The binder covered a helix of a YegP family protein from Pseudomonadaceae, together with neighboring loops and part of a strand, a surface that mixes hydrophobic and charged side chains. All structures and all shifts in binding described here were computed, and none was checked by experiment.

Target sequence: MRARYEIHKTEGTGWFFQLKTADNQVMLRSEIYKTLSGCINGIESCREHSPYDRFYNRSDDSLRFTFHVRASNNRAISQGRECASADEREIVIGVVKRYAPIAQIMDCTN

Starting minibinder, 82 residues: QSNFFWQFLRLAVKIARGEATDEDRKELRKLLEENYEDDLGEFILELLLEKSDGMSPEAKKKIKELKKTYDELKEKAKKKKQ

Predicted structure:
């Protein structure tokens, strides 16, 4: 399977990235950045931090099993899609750990 | 568009938990027969085995059998493309 980062522009002046599977399913979604270079730096931070479990924060609120990836300075980089179970979330984290460090960037602006 | 990643993940976890129905197994087989893509399903099954602390020997066996079935269907799908 090939995963990829996609950079998208918002309706306004913002940018965000997503990590997607080959079948276009979103595994991670970033916050909104004010600049394209900020978004690219966010992807590089995601590549750097995603191999290591200590940068994953898990939440189980109300049977909603989600996670986000944080940088070493504790800033959120990106958030995973909600899963129906903790077992599913852990598998998604495993896939993210495998592919987020090495996924290619596709600029989908314009 | 197929939601192979999410559909396969949910069905595989149900099998691992011993919760899959005959309908679930039928849907999984259909899903695998309709996909030509790389090793994502196999990698999901490998991750399930790695995270299988507390999983019964029966559940592990079912996941290994599913992995074998997956590999056979992938080979069949590759031959059809040629």
């Amino acid at each position: 399977m090939r995963a990829r980062y996609e950079i998208h522009k918002t309706e306004g002046t913002g940018w965000f990235f997503q990590l997607k599977t080959a079948d276009n399913q979103v595994m991670l979604r970033s916050e909104i950045y004010k600049t394209l270079s900020g978004c690219i730096n966010g992807i590089e931070s995601c590549r750097e931090h995603s191999p290591y479990d200590r940068f994953y924060n898990r939440s189980d609120d109300s049977l909603r099993f989600t996670f986000h990836v944080r940088a070493s300075n504790n800033r959120a980089i990106s958030q995973g899609r909600e899963c129906a179970s903790a077992d599913e979330r852990e598998i998604v984290i495993g896939v993210v750990k495998r592919y987020a460090p090495i996924a290619q960037i596709m600029d989908c602006t314009n | 568009q197929s939601n192979f990643f999410w559909q396969f993940l949910r069905l595989a976890v149900k099998i691992a938990r011993g919760e899959a129905t005959d309908e679930d197994r039928k849907e999984l087989r259909k899903l695998l027969e309709e996909n030509y893509e790389d090793d994502l399903g196999e990698f999901i099954l490998e991750l399930l085995l790695e995270k299988s602390d507390g999983m019964s020997p029966e559940a592990k066996k079912k996941i290994k059998e599913l992995k074998k079935t997956y590999d056979e269907l992938k080979e069949k799908a590759k031959k059809k493309k040629q």

Each mutant of the binder was made from, and compared with, the best design so far, called the baseline.

The change p.Ile44Ser replaced a residue of the binder's third helix that rested on target Ile91. In the prediction, it seemed to hurt binding. Serine only grazed target Ile91 and Val95, probably being too small and polar to cover them.

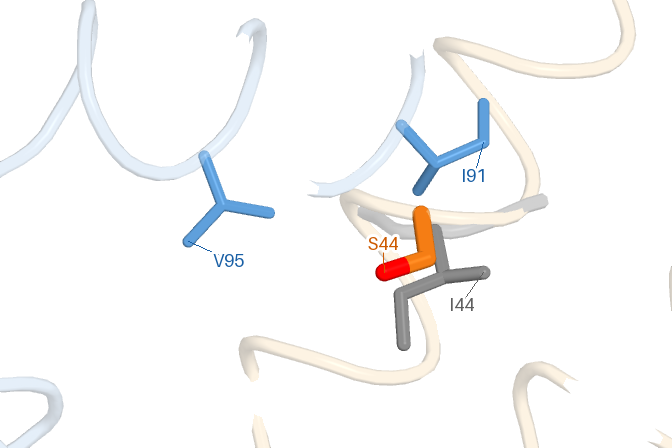
Close-up of p.Ile44Ser, with the old side chain gray, the new one orange, and target Ile91 and Val95 blue. Each close-up shows one of several predicted models, with close polar atoms joined by dashes; a bond that most other predictions lack is treated as absent in the text.

The changes p.Val13Tyr and p.Ile44Val altered a first-helix contact with target Glu88 and a third-helix contact with Ile91. Predicted engagement of the target waned sharply. The tyrosine lay against target Asp87 and Ile91, while the new valine hardly reached Ile91. Added bulk, lost packing or both may have been responsible.

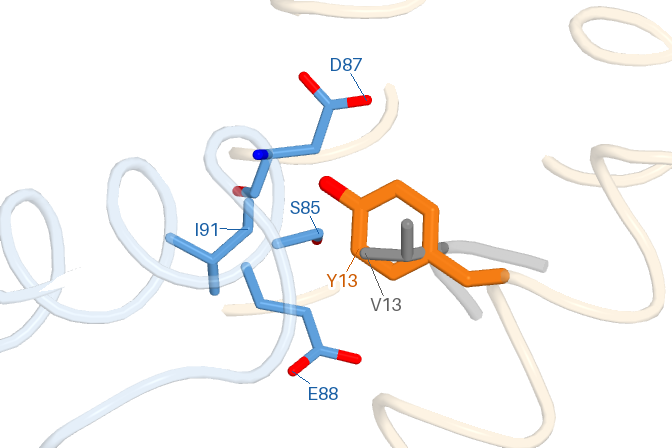
The change p.Val13Tyr with target Ser85, Asp87, Glu88 and Ile91.

The pair p.Phe4Met and p.Phe5His replaced residues whose backbones hydrogen-bonded to target Asp23; binder Phe5 also nestled among target Thr21, Gln25, Met27, Val92 and Val95. The modelled complex appeared far less stable than the baseline. Methionine made no lasting contact and histidine engaged only Asp23, suggesting that a hydrophobic anchor had been lost.

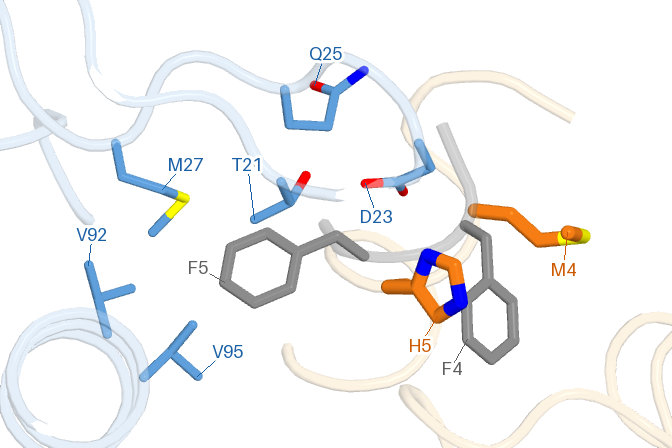
The changes p.Phe4Met and p.Phe5His with target Asp23, Met27, Val92 and Val95.

In the third helix, p.Leu48Lys and p.Lys51Gln replaced a leucine lying on target Ile91 and a lysine brushing Glu90 and Ile91. Introducing them greatly lowered predicted affinity. The binder could not be placed reliably, so no contacts explain this, although a charge beside Ile91 would plausibly be costly.

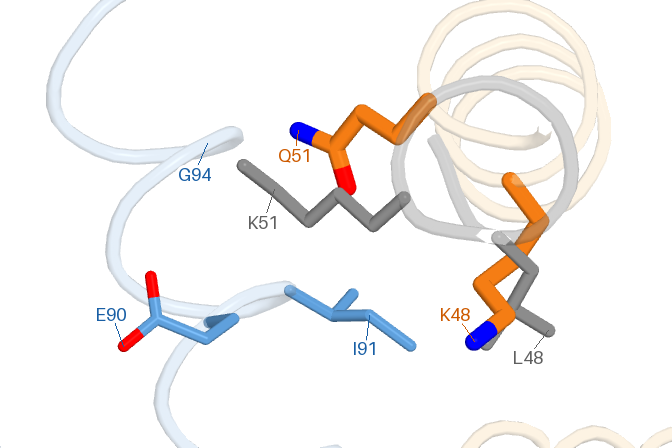
The changes p.Leu48Lys and p.Lys51Gln with target Glu90, Ile91 and Gly94.

The change p.Asp38Asn neutralized a binder loop residue with no consistent target contact. It was predicted to help binding and entered the baseline. Asparagine lightly touched target Asp23, so relief of repulsion between two acids may explain the gain. Binder Val13 also reached target Asp87, while binder Phe4 lost its backbone bond.

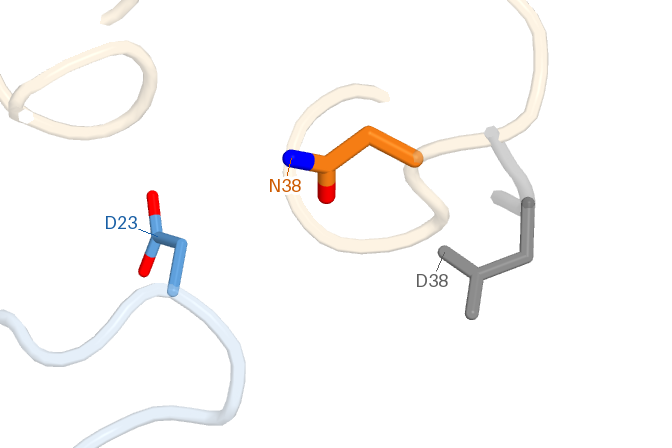
The change p.Asp38Asn with target Asp23, the old binder superimposed on the new pose.

The changes p.Phe5Leu and p.Leu47Lys replaced the ring against target Met27, Val92 and Val95 and the leucine against Ile91 and Gly94. Computed engagement fell steeply. No dependable bound arrangement emerged; shrinking one hydrophobic contact or charging the other could each have contributed.

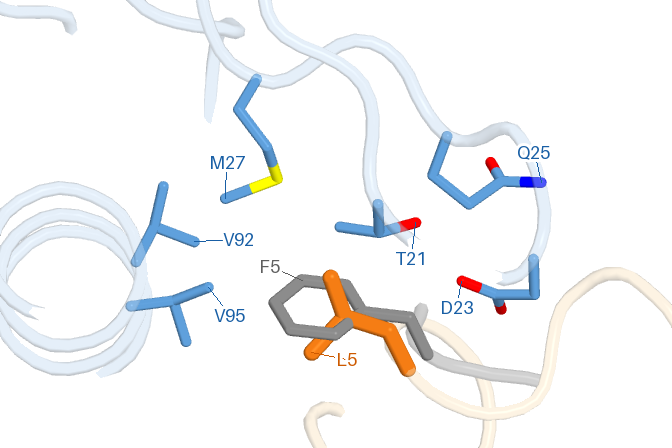
The change p.Phe5Leu with target Asp23, Met27, Val92 and Val95.

The single change p.Leu47Trp enlarged that same leucine over target Ile91 and Gly94. The modelled complex appeared much less stable than the baseline. Tryptophan kept only Ile91, binder Leu48 lost Ile91, and binder Trp6 lost target Met27. The large ring probably fitted poorly where glycine lets the helices approach closely.

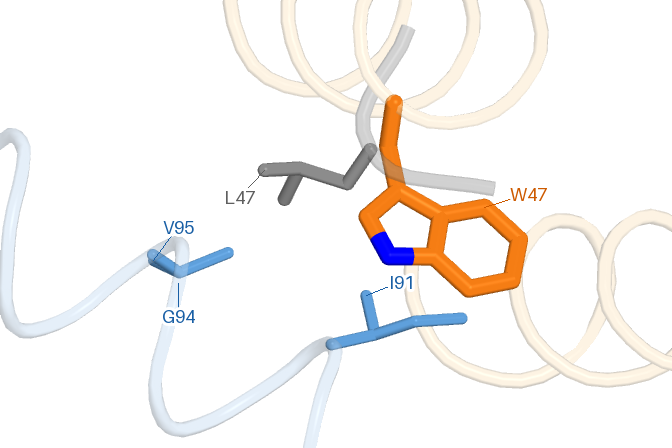
The change p.Leu47Trp with target Ile91, Gly94 and Val95.

The pair p.Leu40Glu and p.Lys51Arg replaced third-helix residues that respectively met target Thr21 and Tyr99 and skimmed Glu90 and Ile91. Together they raised predicted affinity, and both were kept. Arginine lay against target Glu90 and formed a salt bridge with Asp87, while glutamate touched target Met1 and sat near the like-charged Asp23. The bridge may have outweighed that repulsion, but neither change was tested alone.

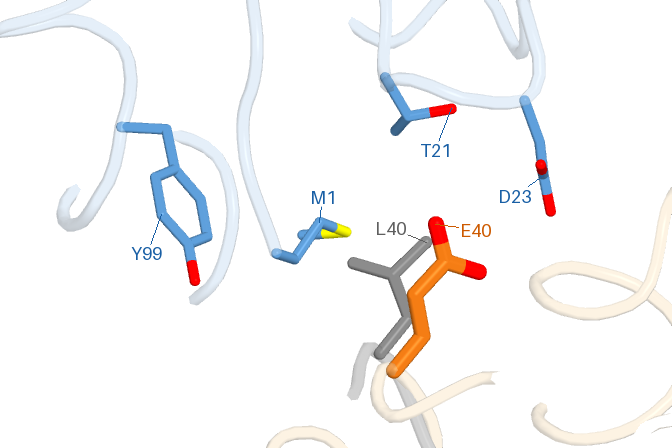
The change p.Leu40Glu with target Met1, Thr21, Asp23 and Tyr99.

The changes p.Arg17Lys and p.Phe43Ala affected a first-helix salt bridge to target Asp87 and a third-helix ring covering Val95, Arg98 and Tyr99. They seemed to matter little for predicted binding. Lysine preserved the bridge, whereas alanine scarcely reached the target. New contacts, including binder Glu40 with the backbone of target Ala22, may have offset the losses.

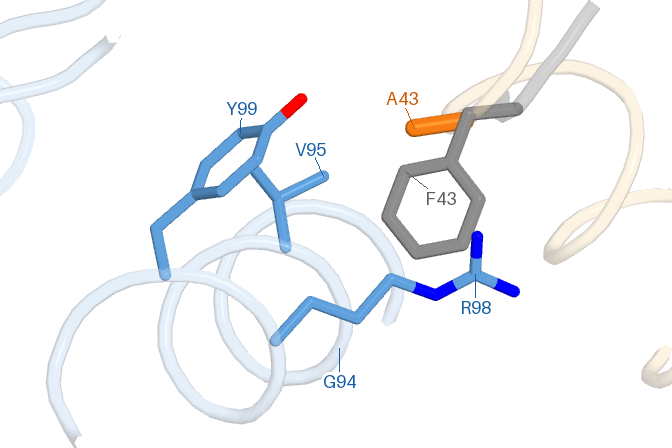
The change p.Phe43Ala with target Gly94, Val95, Arg98 and Tyr99.

In the first helix, p.Trp6Ser removed a ring that hydrogen-bonded to target Gln25 and lay against Met27, Arg81 and Val92. Predicted engagement waned. Serine offered just a hydrogen bond to Arg81, apparently a poor substitute for broad aromatic packing.

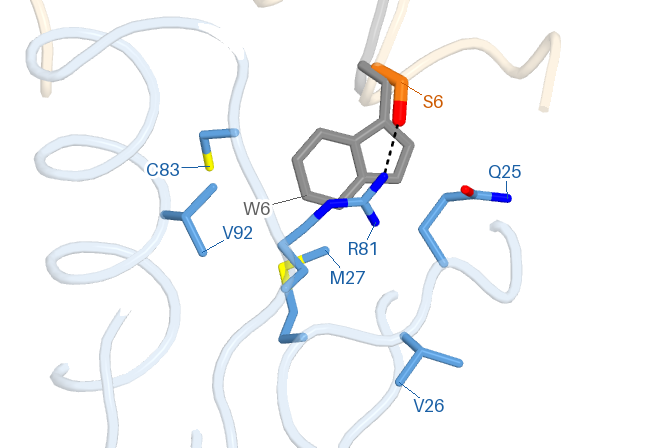
The change p.Trp6Ser with target Gln25, Met27, Arg81 and Val92.

Another mutant combined p.Trp6Ser with p.Arg51Lys, replacing that same ring and the arginine at target Asp87 and Glu90. The computed complex appeared less stable than the baseline. Serine again bonded to target Arg81, and lysine settled on Ile91 without the salt bridge. The decline resembled that of p.Trp6Ser alone, so the missing ring could account for it.

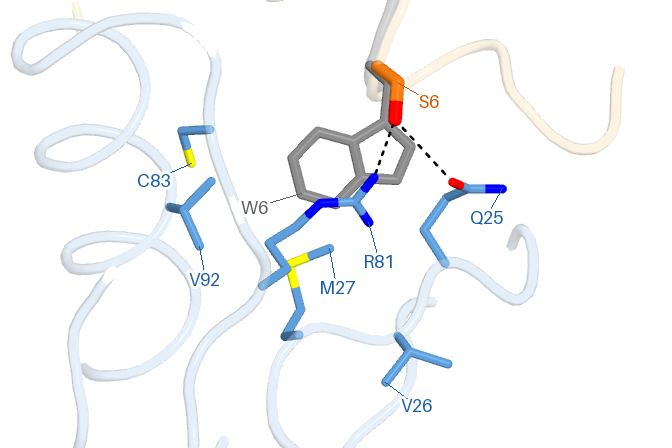
The change p.Trp6Ser with target Gln25, Val26, Met27, Arg81, Cys83 and Val92.

The changes p.Trp6Tyr and p.Val13Tyr replaced the tryptophan spanning target Gln25, Met27, Arg81 and Val92 and the valine beside Asp87 and Glu88. Introducing them markedly lowered expected affinity. The binder's position was too uncertain to assign contacts. Both mutants bearing Tyr13 fared badly, hinting at crowding, though each carried a second change.

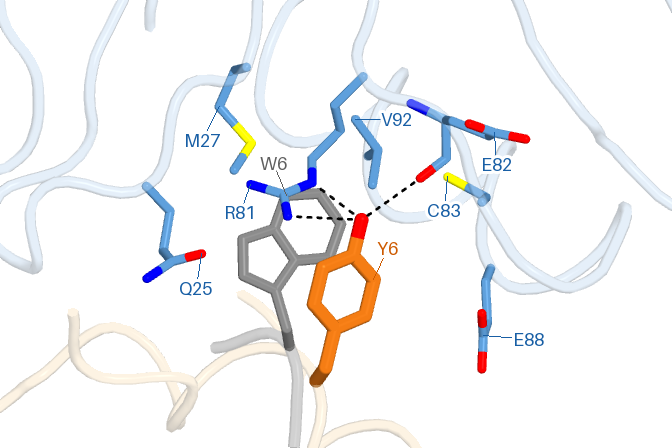
The change p.Trp6Tyr with target Gln25, Met27, Arg81 and Val92.

The adjacent changes p.Glu42Leu and p.Phe43Ala replaced a glutamate without a regular target partner and the ring on target Val95, Arg98 and Tyr99. They were predicted to help binding and joined the baseline. Leucine also stayed clear of the target, alanine touched Arg98, and binder Phe5 regained target Thr21, Asp23 and Gln25. The binder may have reseated, but contacts do not clearly explain why p.Phe43Ala fared better in this pairing.

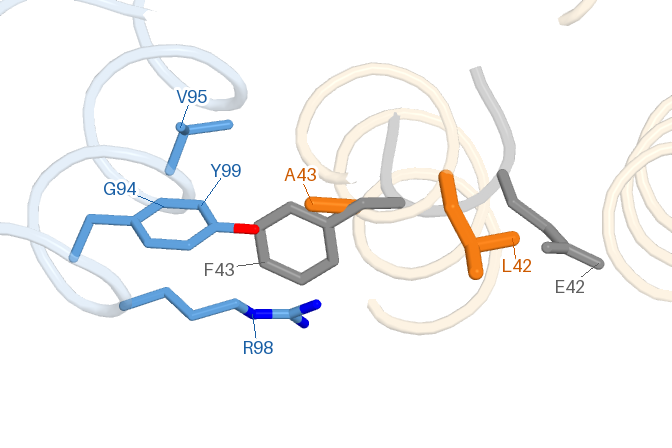
The changes p.Glu42Leu and p.Phe43Ala with target Gly94, Val95, Arg98 and Tyr99.

The pair p.Glu40Tyr and p.Leu47Tyr replaced a glutamate now hydrogen-bonded to the backbone of target Ala3 and Ala22, and the leucine on Ile91, Gly94 and Val95. Modelled engagement dropped greatly. Both tyrosines packed and hydrogen-bonded locally, but binder Phe4 and Phe5 lost their backbone bonds to target Asp23. The larger rings may have levered that end away.

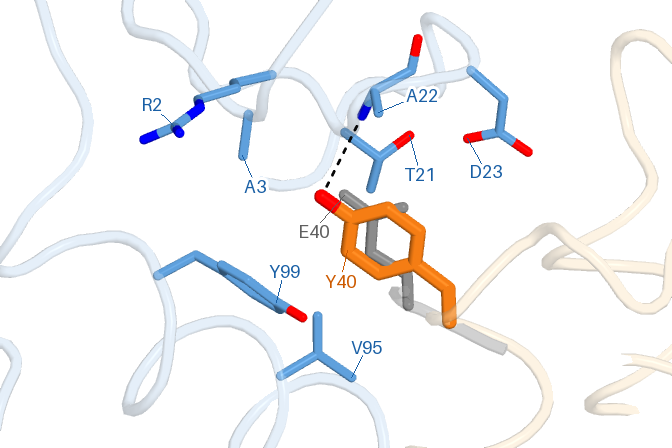
The change p.Glu40Tyr with target Ala3, Thr21, Ala22, Val95 and Tyr99.

The changes p.Arg17Glu and p.Glu40Ala altered the salt bridge to target Asp87 and the bonds to Ala3 and Ala22. The predicted complex appeared about as stable as the baseline. The new glutamate faced the like charge of Asp87, while alanine touched target Tyr99 and made a backbone bond to it. Either the lost interactions contributed little, or new ones, including binder Asn38 with target Asp23, compensated.

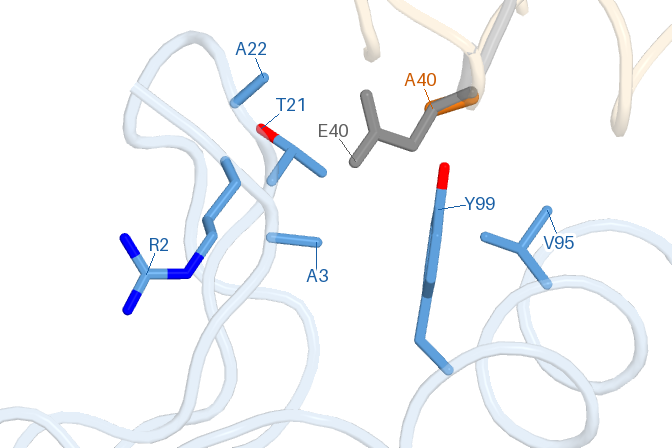
The change p.Glu40Ala with target Ala3, Thr21, Ala22 and Tyr99.

The pair p.Phe4Asn and p.Phe5Tyr replaced the residues bonded through their backbones to target Asp23, the second also contacting Thr21, Gln25, Met27, Val92 and Val95. Introducing them lowered predicted affinity. Asparagine merely brushed Asp23, and tyrosine kept its other partners but lost both valines, perhaps because its hydroxyl suited that nonpolar surface poorly.

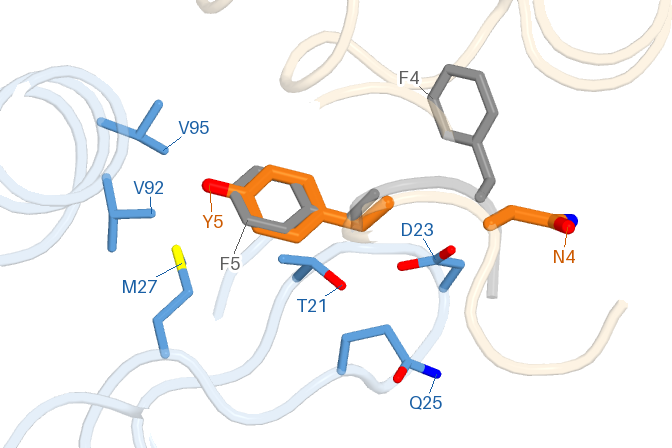
The changes p.Phe4Asn and p.Phe5Tyr with target Asp23, Met27, Val92 and Val95.

The best design carried p.Asp38Asn, p.Leu40Glu, p.Glu42Leu, p.Phe43Ala and p.Lys51Arg. It was predicted to bind far better than the starting design, with a confidently modelled interface.

Final sequence: QSNFFWQFLRLAVKIARGEATDEDRKELRKLLEENYENDEGLAILELLLERSDGMSPEAKKKIKELKKTYDELKEKAKKKKQ

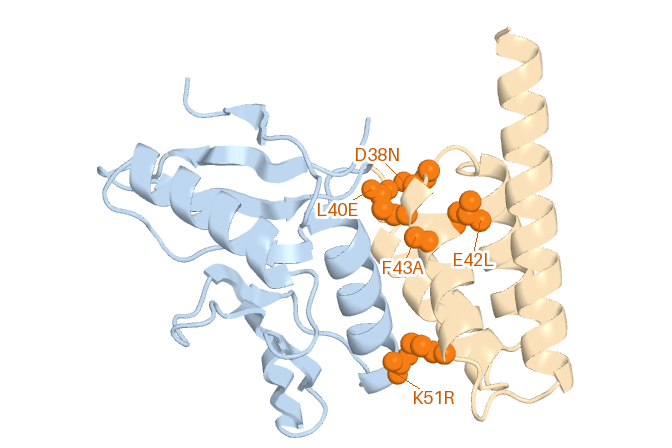
The whole final complex, with the target pale blue, the binder pale orange and side chains differing from the start as orange spheres.

Overall, the predictions favored a hydrophobic center built from two binder helices. The first supplied Phe5 against target Met27, Val92 and Val95, a broad tryptophan at position 6 against target Gln25, Arg81 and Val92, and aliphatic Leu9 and Val13 near target Glu88. The third surrounded target Ile91 with medium-sized aliphatic side chains at positions 44, 47 and 48.

At the rim, the predictions favored a neutral amide over an acid at binder position 38, near target Asp23. Positions 17, 40 and 43 tolerated quite different side chains in paired changes. In the final model, binder Arg51 lay on target Glu90, and binder Glu46 and Glu50, never varied, paired with target Arg98. The clearest things to avoid were a small polar residue at position 6 or 44 and a bulky ring at 47. Paired changes also argued against replacing Phe5, enlarging Val13, or placing lysine at 47 or 48.